# A helical minibinder against DAD4

The starting design is a 92-residue, three-helix minibinder that lays helices 1 and 3 along a helical stretch of its target, the DASH complex subunit DAD4 from Kickxellaceae.

Target sequence: MRNPYDEQQTQILARITNNVVKLNETLLELNQKIEDINEMNSDLVAFSNIWNHYQRNANLYLASTNSLEPAKASKQQQQQHQRQQRQR

Starting design: NNMSLPEAKGEMKGILDRIVTILSPIISDMEEVLSMLDPEEVKDLVQQAKDLRAEVDKADKEEDLNKAAAALTSISAKVQALVPKVVAAVNS

This is the structural model for those sequences.
Amino acid sequence: MRNPYDEQQTQILARITNNVVKLNETLLELNQKIEDINEMNSDLVAFSNIWNHYQRNANLYLASTNSLEPAKASKQQQQQHQRQQRQR
Amino acid sequence: NNMSLPEAKGEMKGILDRIVTILSPIISDMEEVLSMLDPEEVKDLVQQAKDLRAEVDKADKEEDLNKAAAALTSISAKVQALVPKVVAAVNS
């Protein structure tokens, strides 16, 4: 049996989480609008690069947590000595 | 793409209004569980968004809008960084 204050805290935390998920979804839409504004203002090329860096890092993190490592460009096409083991 | 200066101004104010609208109830909820979550960073971002909205409203030159767009970019990046921080704090 949970005490009533723990139930209230759990409900408040769930509401915060739902609103943060909504924020994340809304940011995807807003980032497109920000890119449109930046195309009008060409002096903001640096913004584009910072945003691309952010997206790249998030994708690398997700790939590492899914048991699929990010591709390593160097020497992979040279058919590394461990060719027989690369598909474990 | 071919956004005029008045259109860009309206879009920036709309973006800032949506950010404030979503963050404000999060602050209220964090204050109810203050021992678990600290709303101070979220409050600071809301204030930055409100201040920038006022700057955008006053803008009447391309230079003003370029500065505002850079500041909007910075605010958006900080808000995006809040997402994993709040989720982690809630789950801890």
């Amino acid at each position: 049996m949970r005490n009533p204050y723990d139930e209230q805290q759990t409900q408040i935390l769930a509401r915060i989480t739902n609103n943060v998920v909504k924020l994340n979804e809304t940011l995807l839409e807003l980032n497109q609008k920000i890119e449109d504004i930046n195309e009008m203002n060409s002096d903001l090329v640096a913004f584009s690069n910072i945003w691309n860096h952010y997206q790249r890092n998030a994708n690398l993190y997700l790939a590492s947590t899914n048991s699929l490592e990010p591709a390593k460009a160097s020497k992979q096409q040279q058919q590394q000595h461990q060719r027989q083991q690369r598909q474990r | 793409n071919n956004m005029s200066l008045p259109e860009a101004k309206g879009e920036m104010k709309g973006i800032l209004d949506r950010i404030v609208t979503i963050l404000s109830p999060i602050i209220s909820d964090m204050e109810e569980v203050l021992s678990m979550l600290d709303p101070e960073e979220v409050k600071d971002l809301v204030q930055q968004a409100k201040d920038l909205r006022a700057e955008v409203d006053k803008a009447d030159k391309e230079e003003d809008l370029n500065k505002a767009a850079a500041a909007l970019t910075s605010i958006s990046a900080k808000v995006q960084a809040l997402v994993p921080k709040v989720v982690a704090a809630v789950n801890s």

Binder helix 1 runs antiparallel to the target, from target M40 to Q9. It covers hydrophobic side chains and forms salt bridges from binder E11, R18 and D29 to target K33, E29 and R15, respectively. Helix 3 lies alongside, against target V20, L23, L27 and I34.

All structures and binding effects here come from computation, not measurement. Each variant is built on, and compared with, the best design so far, called the parent sequence. Edits always refer to the binder.

## The polar edge of helix 1

The first variant combines K9L, R18K and V87T, and predicted binding is greatly improved. Binder R18 pairs with target E29 and touches L30, but also sits near the positive target K33. K18 keeps the salt bridge without that close like charge, which may be the benefit, although the edits are not tested separately. Position 9 has no steady contact before or after, and position 87 only grazes target V20. Nearby contacts rearrange, with binder I19 replacing I22 against target T26. All three edits enter the parent sequence.

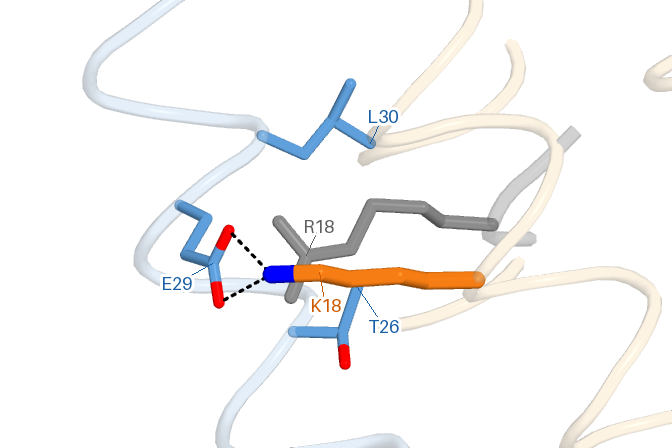
R18K near target T26, E29 and L30, with the old side chain gray, the new one orange and target residues blue. Only one of the repeated predictions is pictured each time, with dashes for its possible hydrogen bonds; the text counts only contacts that most of the models share.

## The central hydrophobic face

With I26N, L37F and S76R, the design is expected to be a much weaker binder. In the parent, I26 rests against target N19 and V20, loop residue L37 brushes target Q9 and L13, and S76 touches target L30 while hydrogen bonding to N31. The variant cannot be placed reliably, so its new contacts are unknown. Losing a hydrophobic side chain at 26 and crowding position 76 are both plausible causes.

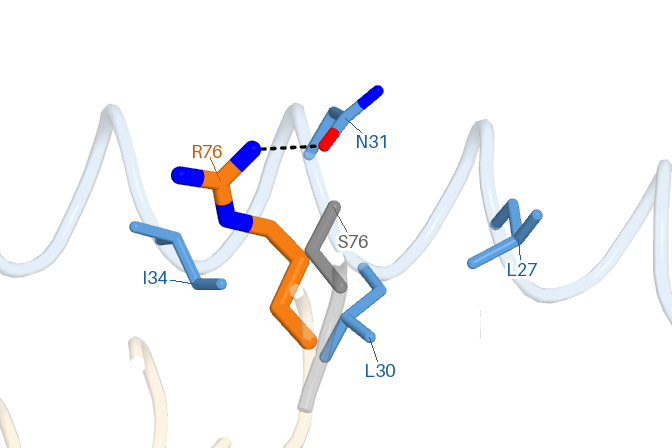
S76R beside target L27, L30, N31 and I34.

The helix 3 pair L72M and S76W is computed to be strongly unfavorable. Binder L72 had covered target L30 and I34, next to the small S76, and no dependable arrangement now emerges. Tryptophan, like arginine, may be too large for position 76, though the flexible methionine could also contribute.

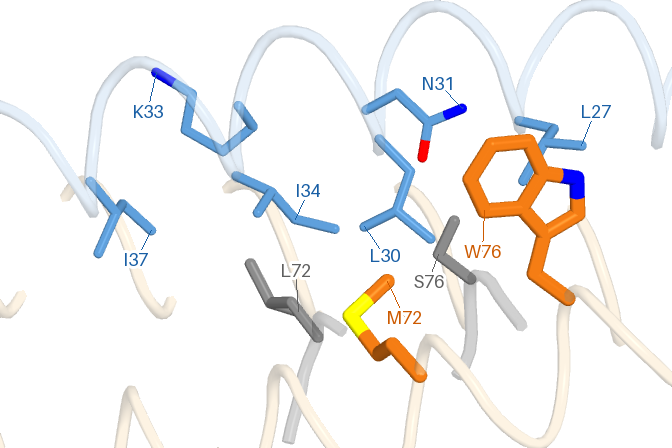
S76W and L72M laid onto the parent's pose, near target L27, L30, N31 and I34.

Combining I19Y, E32H and L72I sharply reduces predicted binding. The parent sets I19 against target T26, while its E32 hydrogen bonds to target Q8 and touches I12. The variant's position is uncertain. A bulky ring at 19, loss of the carboxylate at 32 or altered branching at 72 could each disturb the fit.

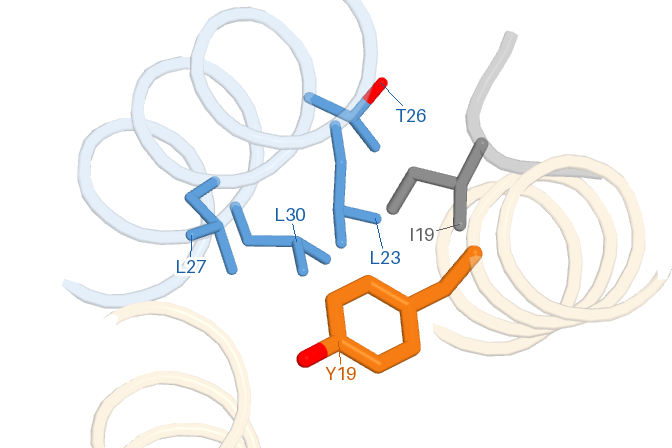
I19Y among target L23, T26, L27 and L30.

E11Q with I15S is predicted to be highly deleterious, and the model finds no convincing placement. Binder E11 had formed a salt bridge with target K33, and I15 had nestled among target E29, L30 and K33. Glutamine lacks the charge and serine most of the nonpolar surface, so both supports around K33 probably suffer.

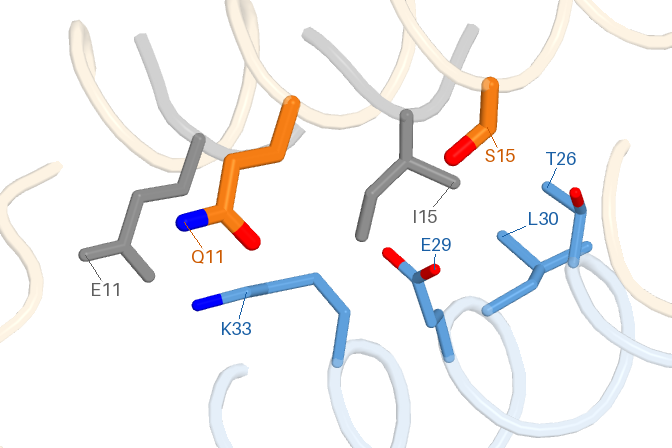
I15S and E11Q laid onto the parent's pose, near target T26, E29, L30 and K33.

## The two ends of the interface

A variant carrying E32G, V33P and A69G is inferior by the score. Binder positions 32 and 33 both let go of target I12, and the hydrogen bond to target Q8 disappears. At the other end, A69 had skimmed target I37, N38 and N41, whereas G69 skims only N38. Binder M12 regains target I37, but K18 loses its salt bridge. Glycine and proline tend to destabilize helices, which may compound the lost contacts.

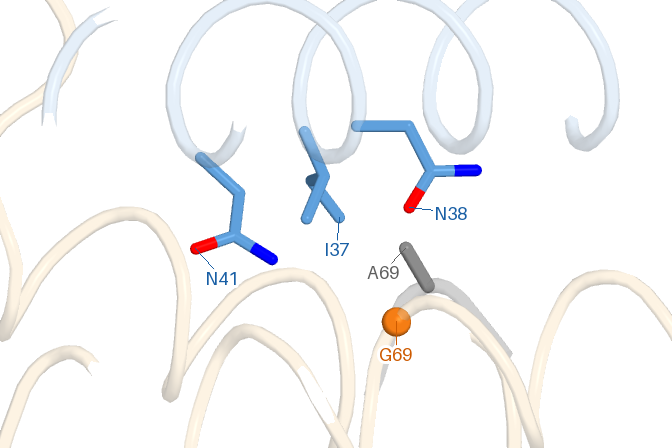
A69G near target I37, N38 and N41.

E11V, I15T and I19M together give a far weaker predicted binder with no well-defined position. Valine cannot pair with target K33, threonine offers target L30 less hydrophobic surface than isoleucine, and methionine changes the shape facing target T26. As with E11Q and I15S, losing charge at 11 and nonpolar bulk at 15 is a reasonable explanation.

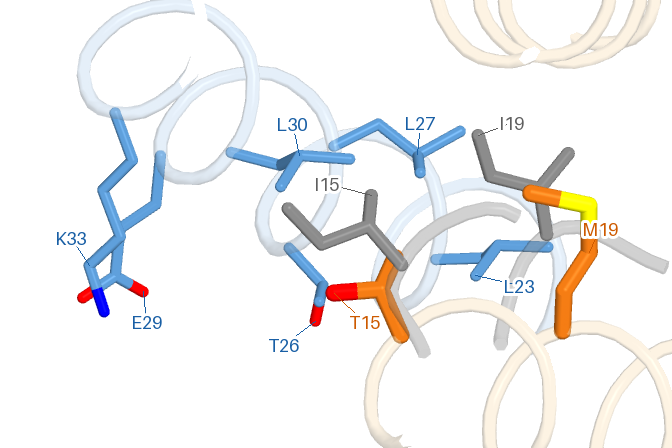
I15T and I19M near target T26, E29, L30 and K33.

## Along the length of helix 1

For I19D, I26D and M30R, predicted binding is greatly reduced, and the binder's location is unresolved. The original side chains meet target T26, N19 and V20, with binder M30 just reaching target I16. Charging this largely nonpolar face probably costs both hydrophobic contact and the energy of stripping water from the charges.

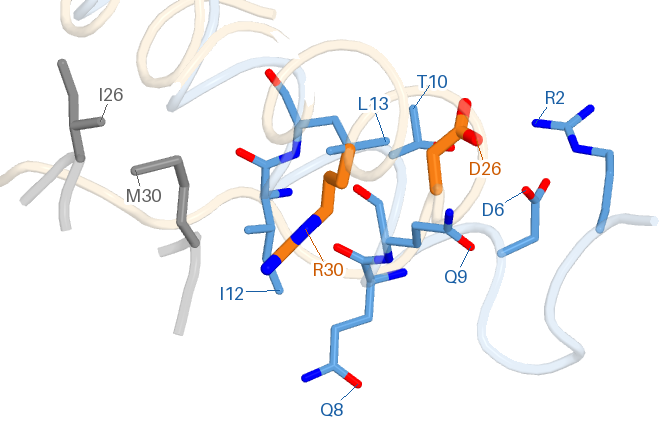
I26D and M30R laid onto the parent's pose, with target Q9, I12 and L13 among the residues drawn.

The hydrophobic exchanges L5V, L23I and I26W are computed to be very unfavorable, leaving no trustworthy complex. Binder L5 and L23 had only light contact with target M40 and L23, while I26 sat against target N19 and V20. Taken with the asparagine and aspartate variants, this suggests that position 26 needs moderate size as well as hydrophobicity, though none isolates it.

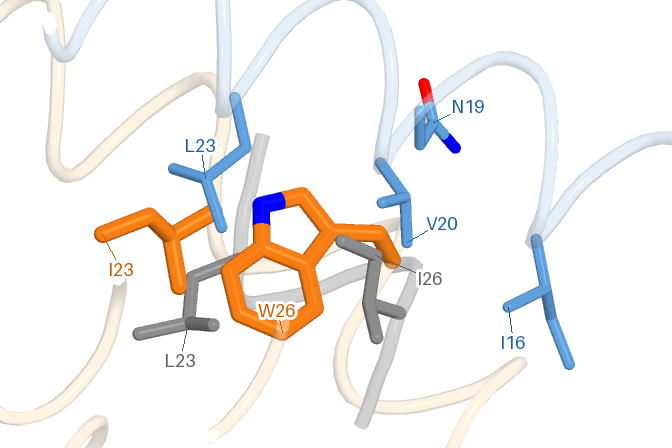
I26W and L23I laid onto the parent's pose, near target I16, N19, V20 and L23.

Next come E11R and L37W, which are far inferior by the score. Arginine replaces the acidic partner of target K33 with a like charge, and tryptophan enlarges a loop residue that scarcely reached the target. The variant has no reliable placement, but removal of the salt bridge is common to all three edits at 11.

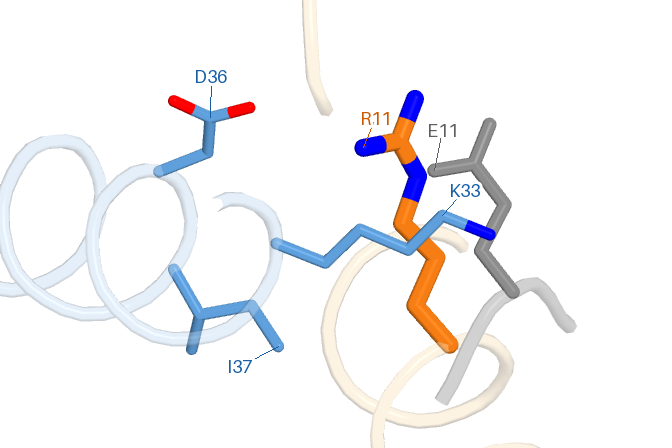
E11R near target K33, D36 and I37.

## Around target R15 and helix 3

The set D29L, L72E and V90I is predicted to be strongly deleterious, and its contacts cannot be assigned. Binder D29 had paired with target R15 and touched I12 and I16, while V90 met target L13 and I16. Leucine cannot form that salt bridge, and glutamate at 72 would face the hydrophobic target L30 and I34. Either mismatch could explain the loss.

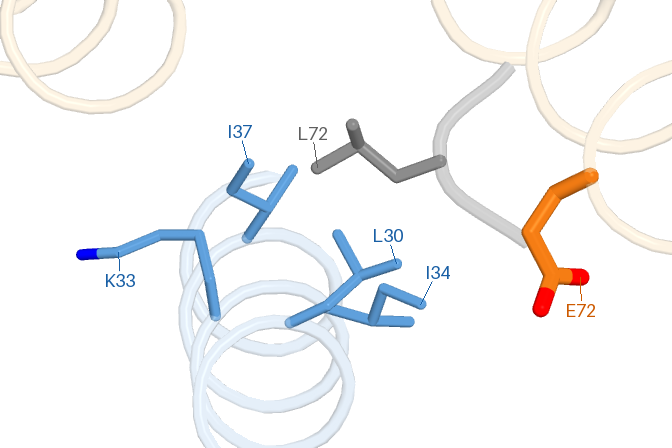
L72E laid onto the parent's pose, near target L30, K33, I34 and I37.

D29E, S76V and V83A also lower predicted binding steeply, with no settled arrangement. Glutamate keeps the charge at 29 but lengthens its reach. Valine removes the hydroxyl that bonded to target N31, and alanine shortens a side chain that covered target V20, L23 and N24. Every replacement tried at 76 is larger than serine, so crowding remains a possibility.

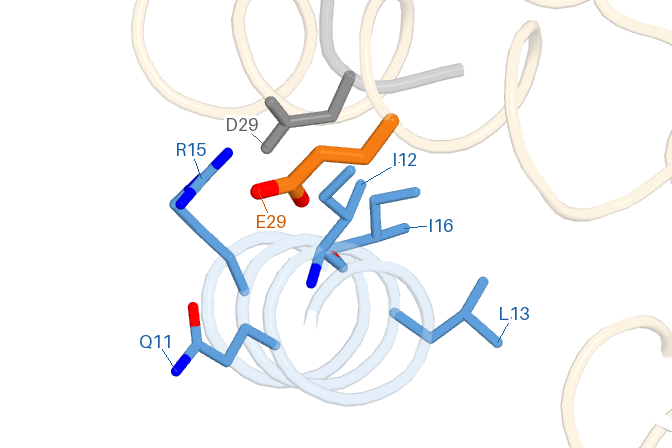
D29E laid onto the parent's pose, near target I12, R15 and I16.

## The periphery and the face near target L30

With N2H and E31L, predicted binding is greatly improved. Neither position, one in the N-terminal loop and one in helix 1, holds a steady target contact before or after. Binder V33 gains a contact with target Q9, but the contacts do not explain so large a change. Both edits join the parent sequence.

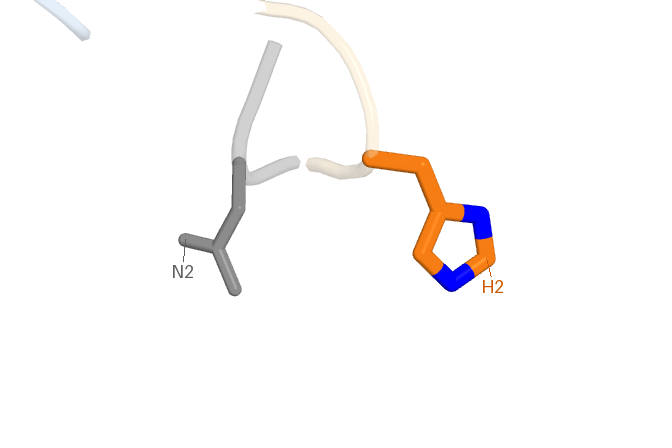
N2H, with no target residue close enough to be drawn.

The pair M12D and L16F is expected to make a weaker binder. In the current parent, M12 lies against target L30, I34 and I37, and L16 also meets L30. D12 has no steady contact, and F16 only grazes L30. The binder shifts, bringing its L9 against target K33 but losing the E11 salt bridge and the contact between its A8 and target M40. Aspartate probably suits this hydrophobic patch poorly, though the phenylalanine may share responsibility.

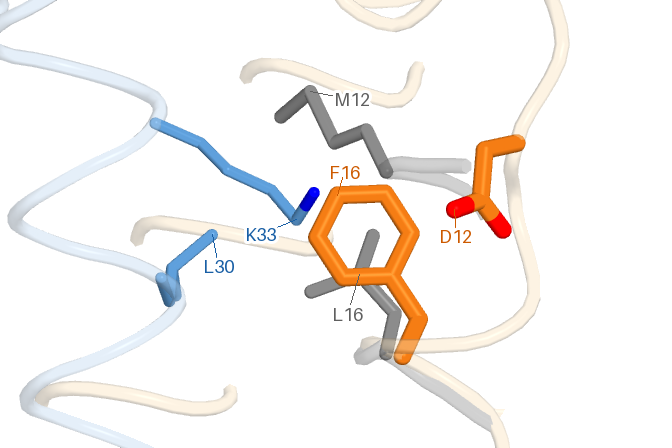
M12D and L16F near target L30 and K33, with the parent laid onto the new pose.

E55Q in helix 2 and P84V in helix 3 are computed to be highly unfavorable. Neither original residue steadily touches the target, yet the variant cannot be positioned with confidence. The contacts offer no explanation, although a change in the binder's own shape is conceivable.

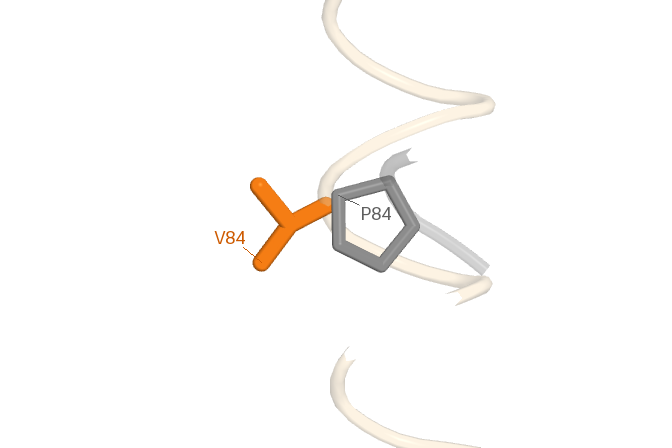
P84V laid onto the parent's pose, with no target residue close enough to be drawn.

L9E with A69M leaves predicted binding essentially unchanged. Binder L9, which now rests against target I37, becomes a glutamate that only brushes it. Position 69 trades target L30 for I34. The effects may each be small or may cancel, and the parent sequence is retained.

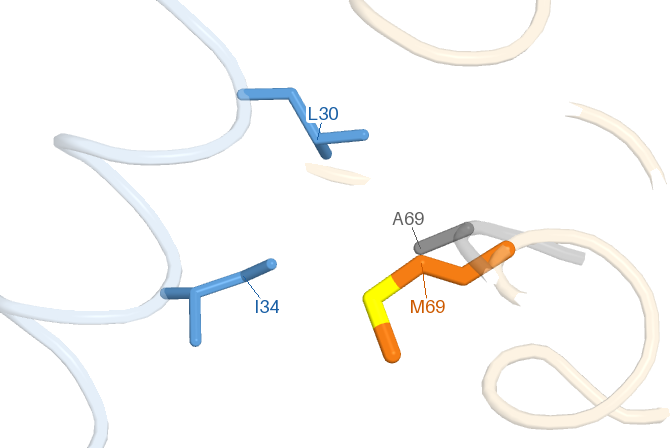
A69M near target L30 and I34.

## The whole interface

The best design carries N2H, K9L, R18K, E31L and V87T. Its predicted binding is far better than the start's, and its interface is modelled with confidence.

Final design: NHMSLPEALGEMKGILDKIVTILSPIISDMLEVLSMLDPEEVKDLVQQAKDLRAEVDKADKEEDLNKAAAALTSISAKVQALVPKVTAAVNS

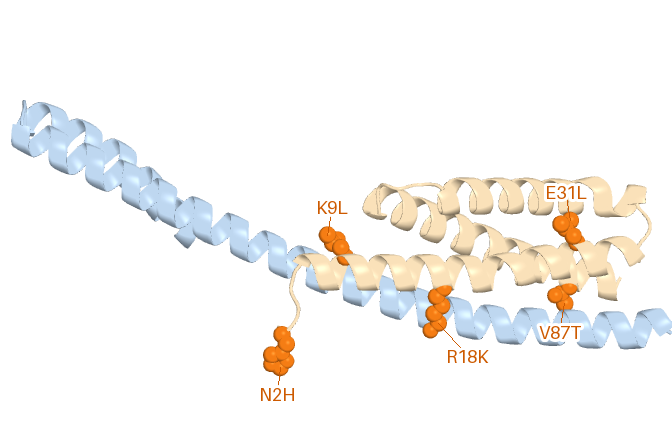
The final complex, with the target pale blue, the binder pale orange and side chains that differ from the start as orange spheres.

The predictions favor a long aliphatic face edged with complementary charges. Binder M12, I15, L16 and I19 gather around target L30, while I22 and I26 cover target N19, V20 and L23. Binder V33 and V90 reach the target's Q9 end. Along the edge, the favored residues are acidic E11 opposite target K33, basic K18 opposite target E29, and acidic D29 and E32 opposite target R15. On helix 3, small S76 ends up against target L23 and L27, and V83 against target I16.

The predictions argue against polar or charged replacements at binder positions 12, 15, 19 and 26, bulky ones at 19, 26 and 76, loss of the acid at 11, and helix breakers at 32 and 33. Positions 9 and 69 appear more tolerant, while residues away from the target can still matter greatly. Because every variant combines edits, these preferences remain inferences about individual positions.